# Designing a minibinder for molybdenum cofactor guanylyltransferase

The target is molybdenum cofactor guanylyltransferase from Bacillaceae.

Target sequence: MNKSVCILAGGKSSRMGQNKSLLSIGENTVMERIVEELSHISKDIFVISNDSLLYEDPQLRCYPDIPEYQGKGPLAGLLTGLIEANREMVLLTACDMPFVSKEFALELFEMMENSQWDVCLPYFQGRSHPLFAVYHTRILHELRNCLTQDELSFKSLLQKLRVKTVTEKDLSKDLAKQLPTILFNMNTPDEYRKAKEIIHVQNNQKPY

Starting binder: MRSPEDEQYRARLAARLAEIRAGPERDAATAAALRRYGVFVLGDDDFAALLREHGVSYDSNDADALLEVLESWLRSP

The predicted pose of the binder on its target:
């Protein structure tokens, strides 16, 4: 109920490029997979992108970066997401994650709900995942300060916030086993091939 | 008189208010979103003054009142 979903679909500084979210794996693009999975969390689901093609899709709300912060990377996207969100808890997700999980996202929201945490941040295999994490809109002032001072790293922001680090120990065994797939990023041709293999295995296992 | 950035912020607000008005939600979360947008566009002091002029408390959860205040501000020169 008090949940929003913000998808970062790149910008001028994105290494991903807009083409990667439009790549097909199986019958759907990466973006279509993300939207289909996460739209069940909330009707307040939207994309941050400067790509005019995404602006022209009437089925998907899309916002450009705030002009003042254009070119300042994914923190600028998060700022836009927190301003445009209708709800106070916002899942931020990158658009290079074809296997995002509604179930995992809902666990992150639940850990934040009725808490004083500013961020529920996954930590897996020695790495934090700030681009699949739940942020509370109360951080907006601090985030804006970071951007104004050109402190553009998530590390700089997170050091100033109350962070719940979420690990396998916080999750059911079944969900924890899925984390390598859920948090899989598709950045290289090898990863694209791996994503297609994962889809093929998943399709053979799904009940009708 | 207004910078291109100010005109862009006003246009974003107008589009956002229209979207919220067309939708059904008028709960406390919607009111909170409107207050965040108000502070972002006008600044904290100016938004507080605007609310006072309309008899709306700074922490109001009345989404319809907040919509009217912000829409009224957009109509002002």
């Amino acid at each position: 109920m008090n949940k929003s979903v913000c998808i970062l679909a790149g910008g001028k500084s994105s290494r991903m490029g807009q083409n990667k979210s439009l790549l097909s794996i199986g019958e759907n693009t990466v973006m279509e997979r993300i939207v289909e999975e996460l739209s069940h969390i909330s009707k307040d689901i939207f994309v941050i992108s400067n790509d005019s093609l995404l602006y022209e899709d009437p089925q998907l709300r899309c916002y450009p970066d705030i002009p003042e912060y254009q070119g300042k990377g994914p923190l600028a996207g998060l700022l836009t997401g927190l301003i445009e969100a209708n709800r106070e808890m916002v899942l931020l997700t990158a658009c290079d994650m074809p296997f995002v999980s509604k179930e995992f996202a809902l666990e992150l929201f639940e850990m934040m709900e009725n808490s004083q945490w500013d961020v529920c941040l996954p930590y897996f295999q020695g790495r934090s995942h700030p681009l699949f994490a739940v942020y509370h809109t109360r951080i907006l002032h601090e985030l804006r300060n970071c951007l104004t001072q050109d402190e553009l790293s998530f590390k700089s922001l997170l050091q100033k916030l109350r962070v719940k680090t979420v690990t396998e120990k916080d999750l059911s065994k079944d969900l924890a086993k899925q984390l390598p797939t859920i948090l899989f990023n598709m950045n290289t041709p090898d990863e694209y091939r791996k994503a297609k293999e994962i889809i093929h295995v998943q399709n053979n296992q799904k009940p009708y | 008189m207004r910078s291109p950035e100010d005109e862009q912020y006003r246009a974003r607000l107008a589009a956002r208010l229209a979207e919220i008005r067309a939708g059904p939600e008028r709960d406390a979360a919607t009111a909170a979103a409107l207050r965040r947008y108000g502070v972002f566009v006008l600044g904290d002091d100016d938004f507080a003054a605007l609310l006072r002029e309309h008899g709306v408390s700074y922490d109001s959860n009345d989404a319809d009142a907040l919509l009217e205040v912000l829409e009224s501000w957009l109509r002002s020169p």

Every structure and binding outcome here comes from computation, with nothing measured experimentally.

## A33I

Q: Suppose someone swaps in A33I. Is that a predicted upgrade for binding?

A: No, a large downgrade. The binder's A33 rests against target N86, and with isoleucine no reliable complex emerges. The spot may be too tight for a branched side chain.

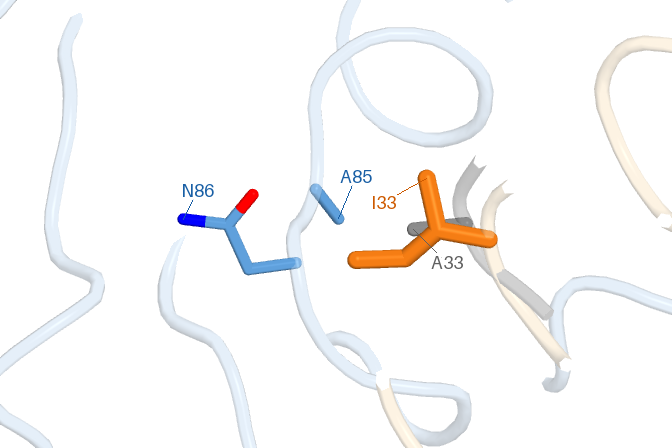
A33I beside target A85 and N86, with the old side chain gray, the new one orange and target residues blue. Only one of the repeated predictions is pictured each time, with dashes for its possible hydrogen bonds; only those that persist from model to model count as bonds in the text.

## Y37N

Q: Is predicted binding preserved, improved or reduced following Y37N?

A: Greatly reduced. Tyrosine lies against target I83 and E84 and hydrogen-bonds to E84. The variant cannot be placed with confidence, perhaps because small, polar asparagine covers I83 poorly.

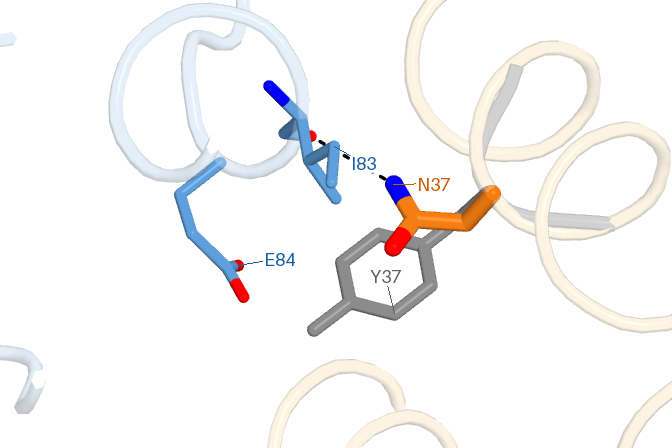
Y37N with target I83 and E84.

## E19R

Q: Is binding modelled as tighter or looser after E19R?

A: Neither, really. Arginine keeps the hydrogen bond to target Y63 and trades a salt bridge with target R61 for one with E84. Its positive charge now sits near R61, so gains and losses may cancel. The baseline keeps E19.

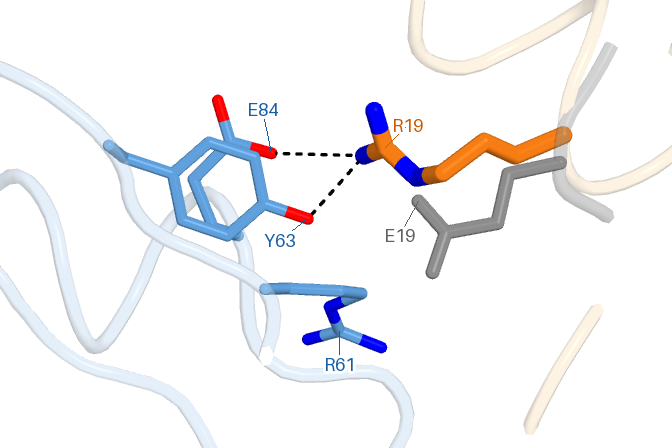
E19R with target R61, Y63 and E84.

## A15R

Q: What is the computed verdict on A15R: a help, a hindrance or neither?

A: A help. Alanine makes no lasting contact from the first helix, whereas arginine reaches far enough to hydrogen-bond to target Y55 and lean on Y63. This design becomes the baseline.

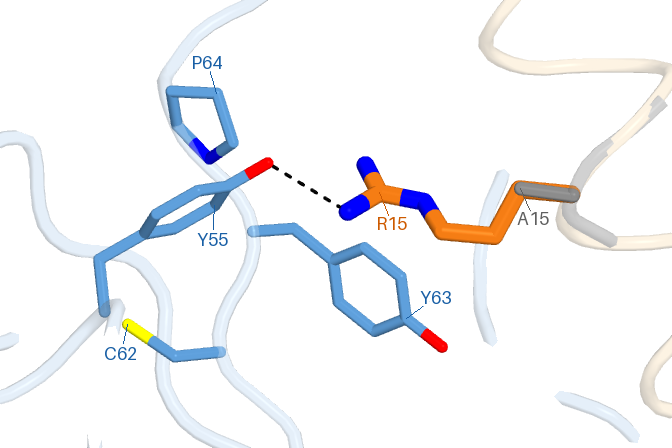
A15R with target Y55, C62, Y63 and P64.

## A29Q

Q: Is A29Q a predicted gain or loss for binding?

A: Seemingly a gain. Alanine, in the second helix, touches only target R87. Glutamine also reaches target N2 and E88 and hydrogen-bonds to the E88 backbone, suggesting that a longer polar side chain suits these loops. Q29 joins the baseline.

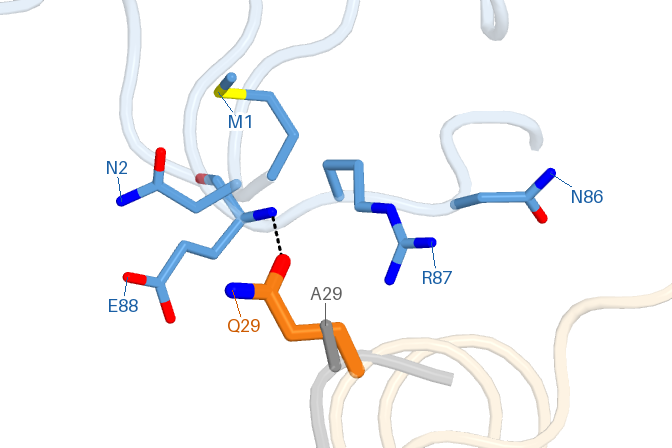
A29Q among target M1, N2, N86, R87 and E88.

## F40V

Q: Suppose F40V goes in. Is that an expected upgrade?

A: No, more of a wash. Phenylalanine contacts target I66, I83 and R144, with a backbone hydrogen bond to R144. Valine touches only I83 and L140, but shifted contacts at binder Y9 and R16 may compensate. F40 stays.

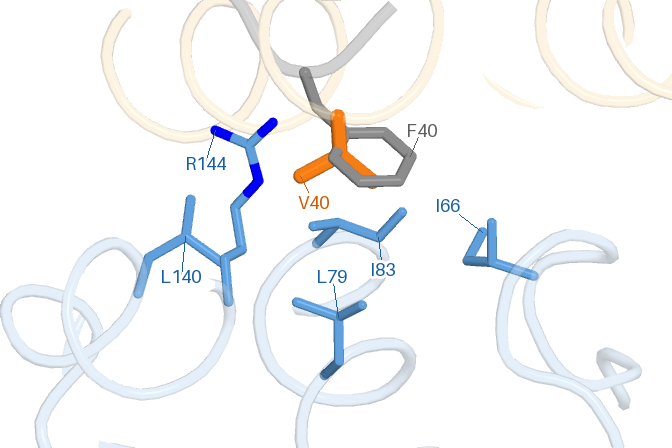
F40V with target I66, L79, I83, L140 and R144.

## D27N

Q: Does D27N preserve, improve or reduce modelled binding?

A: It reduces it. The binder's loop aspartate forms a salt bridge with target R87, which neutral asparagine only grazes. Binder Q29 also loses its hold on target E88. The charge probably helps anchor this region.

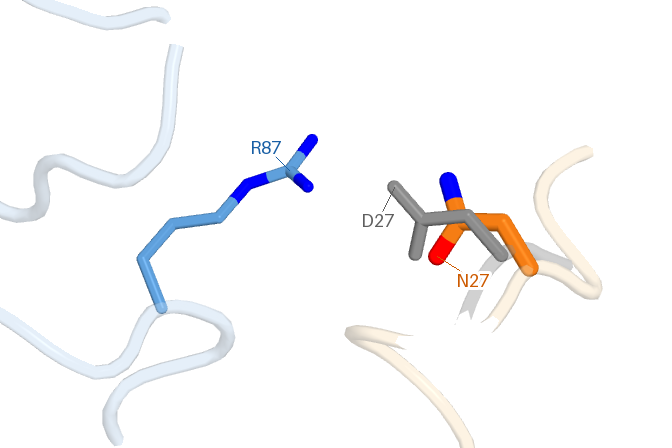
D27N beside target R87.

## Y9F

Q: Tighter or looser predicted binding after Y9F?

A: Looser. Phenylalanine still meets target I66 and lies against E68, but lacks the hydroxyl that hydrogen-bonds to E68. That bond appears to matter.

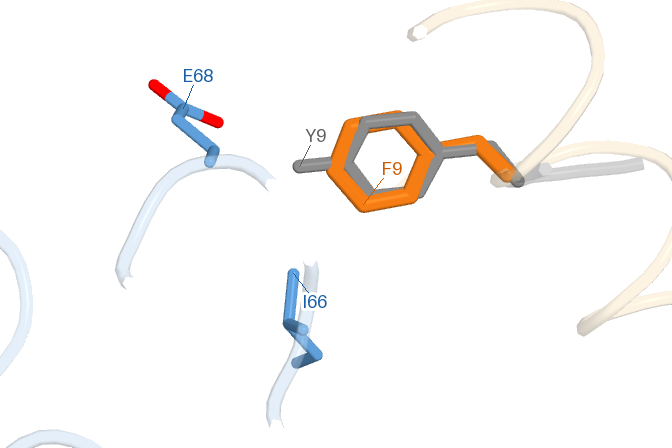
Y9F with target I66 and E68.

## Q29E

Q: Is Q29E expected to help, hinder or do neither?

A: It hinders. Glutamate keeps glutamine's contacts but brings a negative charge close to target E88, so repulsion is the likely cost.

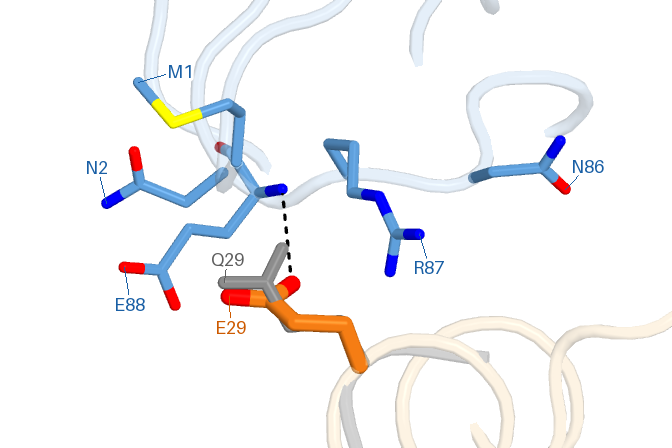
Q29E among target M1, N2, N86, R87 and E88.

## Y9F, E25Q, A33E and R36K

Q: Together, are Y9F, E25Q, A33E and R36K a computed gain or loss?

A: Seemingly a heavy loss. No dependable complex results. In the baseline, these binder positions engage target I66 and E68, R87, N86, and A85 and T137, respectively. Y9F is unfavorable alone, but blame for the collapse cannot be assigned.

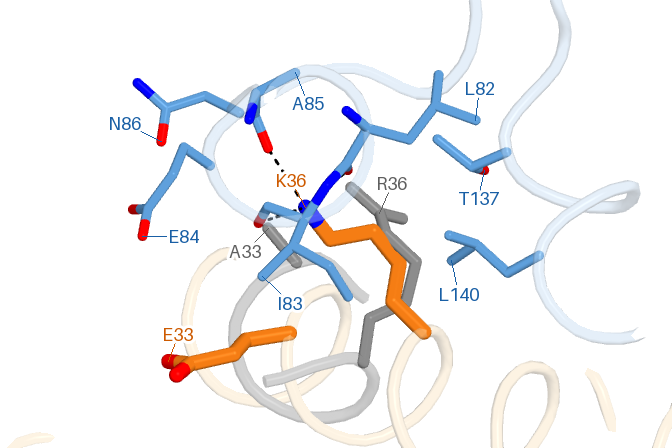
R36K and A33E near target L82, I83, E84, A85, N86, T137 and L140.

## Y9R

Q: Suppose Y9R is swapped in. Is that a modelled upgrade?

A: No, a downgrade. Arginine makes a salt bridge with target E68 but gives up I66, and binder F40 loses target R144. Taken with Y9F, this suggests the position needs both ring and hydroxyl.

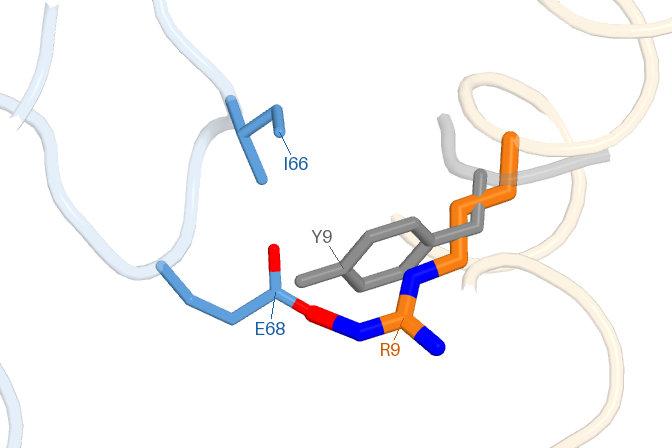
Y9R with target I66 and E68.

## R12H, D27E, R36W and F40H

Q: Is predicted binding preserved, improved or reduced following R12H, D27E, R36W and F40H?

A: Sharply reduced. The binder has no trustworthy placement. The replacements put at risk its salt bridges to target E84 and R87, its hydrogen bond to the A85 backbone and its cover over I83, but their effects cannot be separated.

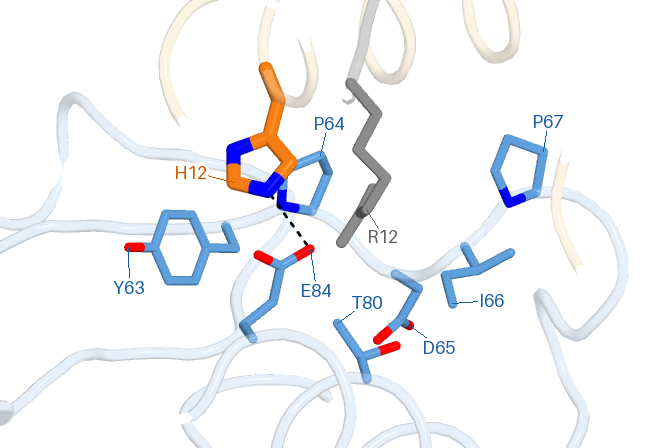
R12H with target Y63, P64, D65, I66, P67, T80 and E84.

## E19W

Q: Is binding expected to be tighter or looser after E19W?

A: Looser. Tryptophan settles against target R61 and abandons Y63. Both glutamate and arginine hydrogen-bond to Y63, so that bond may be what this position chiefly offers.

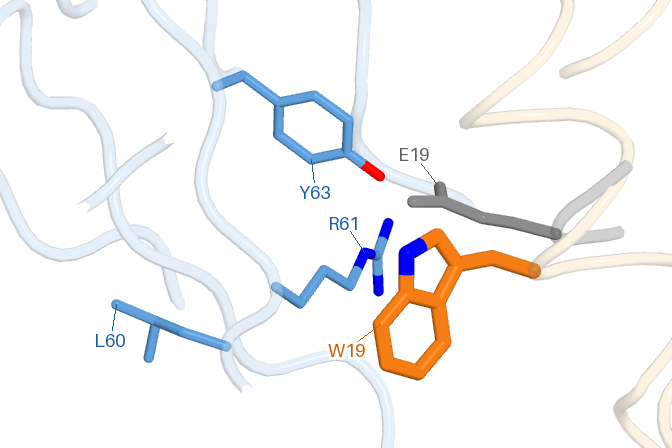
E19W with target L60, R61 and Y63.

## T30I

Q: What is the predicted verdict on T30I: help, hindrance or neither?

A: A help. Threonine only brushes target N86 and R87. Isoleucine sits firmly against N86, and binder Q29 gains a further hydrogen bond to target E88. The extra bulk plausibly fills a gap, and I30 enters the baseline.

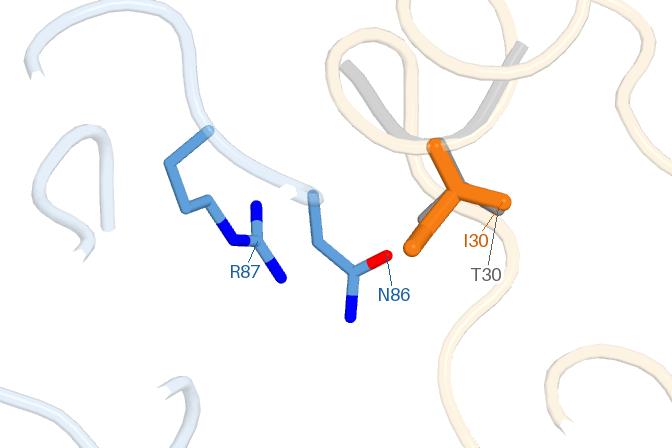
T30I beside target N86 and R87.

## F40V with I30 present

Q: On this baseline, is F40V a modelled gain or loss?

A: Seemingly a large loss. Without the ring that spans target I66, I83 and R144, no convincing complex forms. The same replacement is neutral before T30I, and the contacts do not explain the difference. Tolerance in one background need not transfer to another.

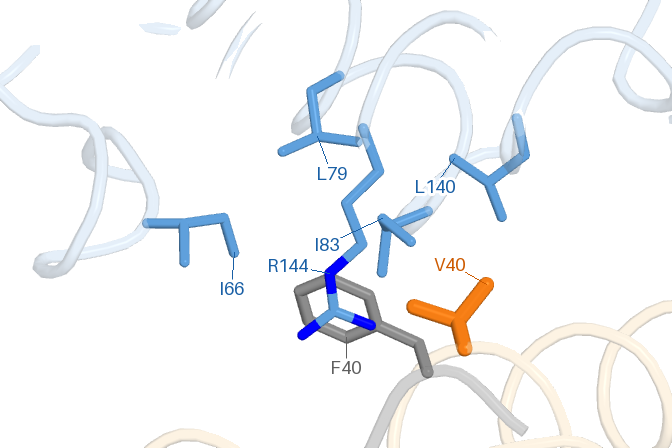
F40V laid onto the earlier design's pose, with target I66, L79, I83, L140 and R144.

## R36F

Q: Suppose someone introduces R36F. Is that a computed upgrade?

A: No, a steep downgrade. Arginine hydrogen-bonds to the backbone of target A85 and touches T137, while phenylalanine meets only L140. Binder Q29 also loses a hydrogen bond to target E88. The site seems to need a long hydrogen-bond donor.

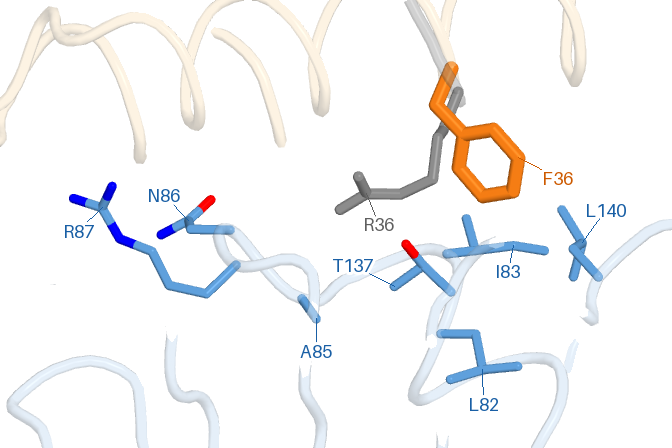
R36F with target L82, I83, A85, N86, R87, T137 and L140.

## E5L, R12Y, Y37I and D44E

Q: Do E5L, R12Y, Y37I and D44E preserve, improve or reduce predicted binding?

A: They improve it. Binder L5 adds contact with target E68. Binder Y12 gives up arginine's salt bridge to target E84 and hydrogen bond to the P64 backbone, but covers I66, I83 and E84 and hydrogen-bonds to E84. Binder I37 keeps only target I83, and position 44 makes no lasting contact either way. Binder R16 gains hydrogen bonds to the target backbone at I83 and A85.

Y12 may take over part of Y37's role, though no single replacement can be credited. All four enter the baseline.

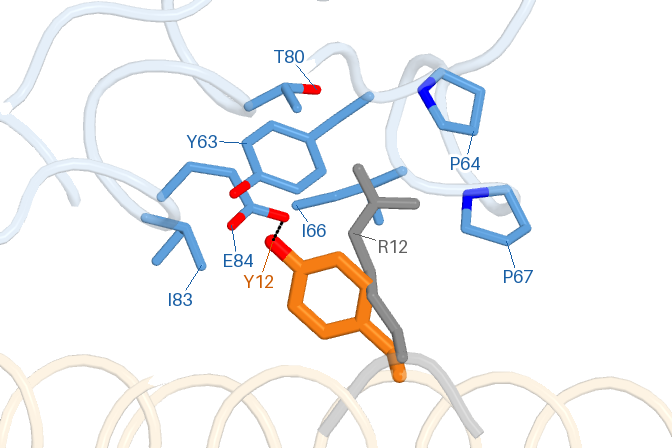
R12Y with target Y63, P64, I66, P67, T80, I83 and E84.

## R15I, D27E, Q29M and R36I

Q: Tighter or looser modelled binding after R15I, D27E, Q29M and R36I?

A: Far looser. No credible complex emerges. Nonpolar side chains cannot reproduce binder R15's salt bridge to target E84, Q29's hydrogen bonds to target E88, or R36's to target L82, A85 and T137. D27E lengthens the partner of target R87. Which change matters most is unresolved.

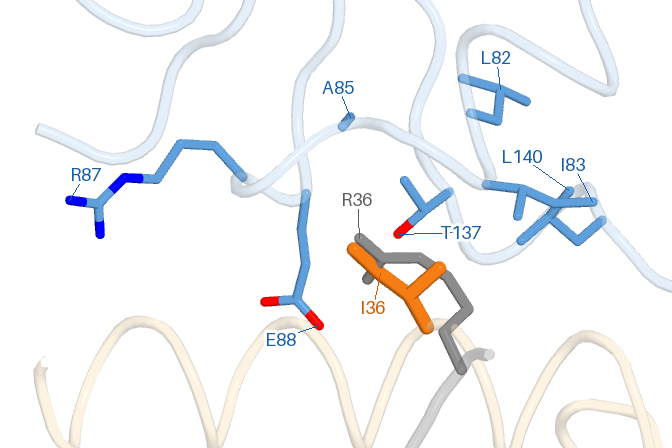
R36I with target L82, I83, A85, R87, E88, T137 and L140.

## What this target favors

The best design carries E5L, R12Y, A15R, A29Q, T30I, Y37I and D44E. It is predicted to bind far better than the starting binder, with a confidently modelled interface.

Final binder: MRSPLDEQYRAYLARRLAEIRAGPERDAQIAAALRRIGVFVLGEDDFAALLREHGVSYDSNDADALLEVLESWLRSP

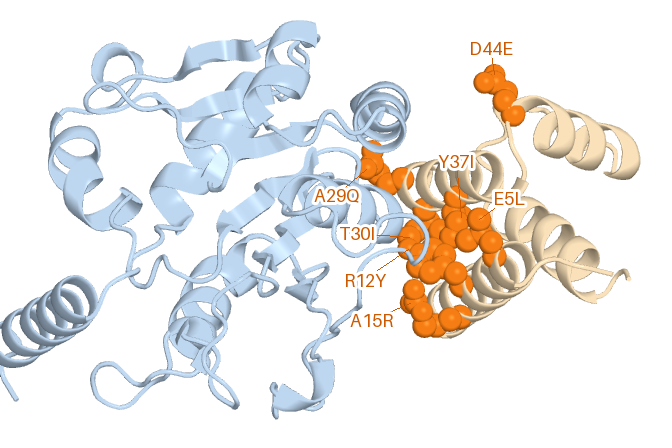
The whole final complex, with the target pale blue, the binder pale orange and side chains that differ from the start as orange spheres.

The predictions favor nonpolar cover over target I66 and I83, supplied by binder F40, Y12 and I37, with tyrosine at binder position 9 reaching both I66 and E68. Beside target N86, they favor isoleucine at binder position 30 and a small alanine at 33.

Around that core, they favor matched polar groups. Binder R15 and R16 pair with target E84, while binder E25 and D27 pair with target R87. Binder R36 hydrogen-bonds to the target backbone at L82 and A85, neutral Q29 to target E88, and position 19 to target Y63.

On the binder, the predictions argue against extra bulk at 33, phenylalanine at 36, tryptophan at 19, asparagine at 37, negative charge at 29, losing the charge at 27, and giving up Y9. Shrinking F40 is risky, even where one background tolerates it.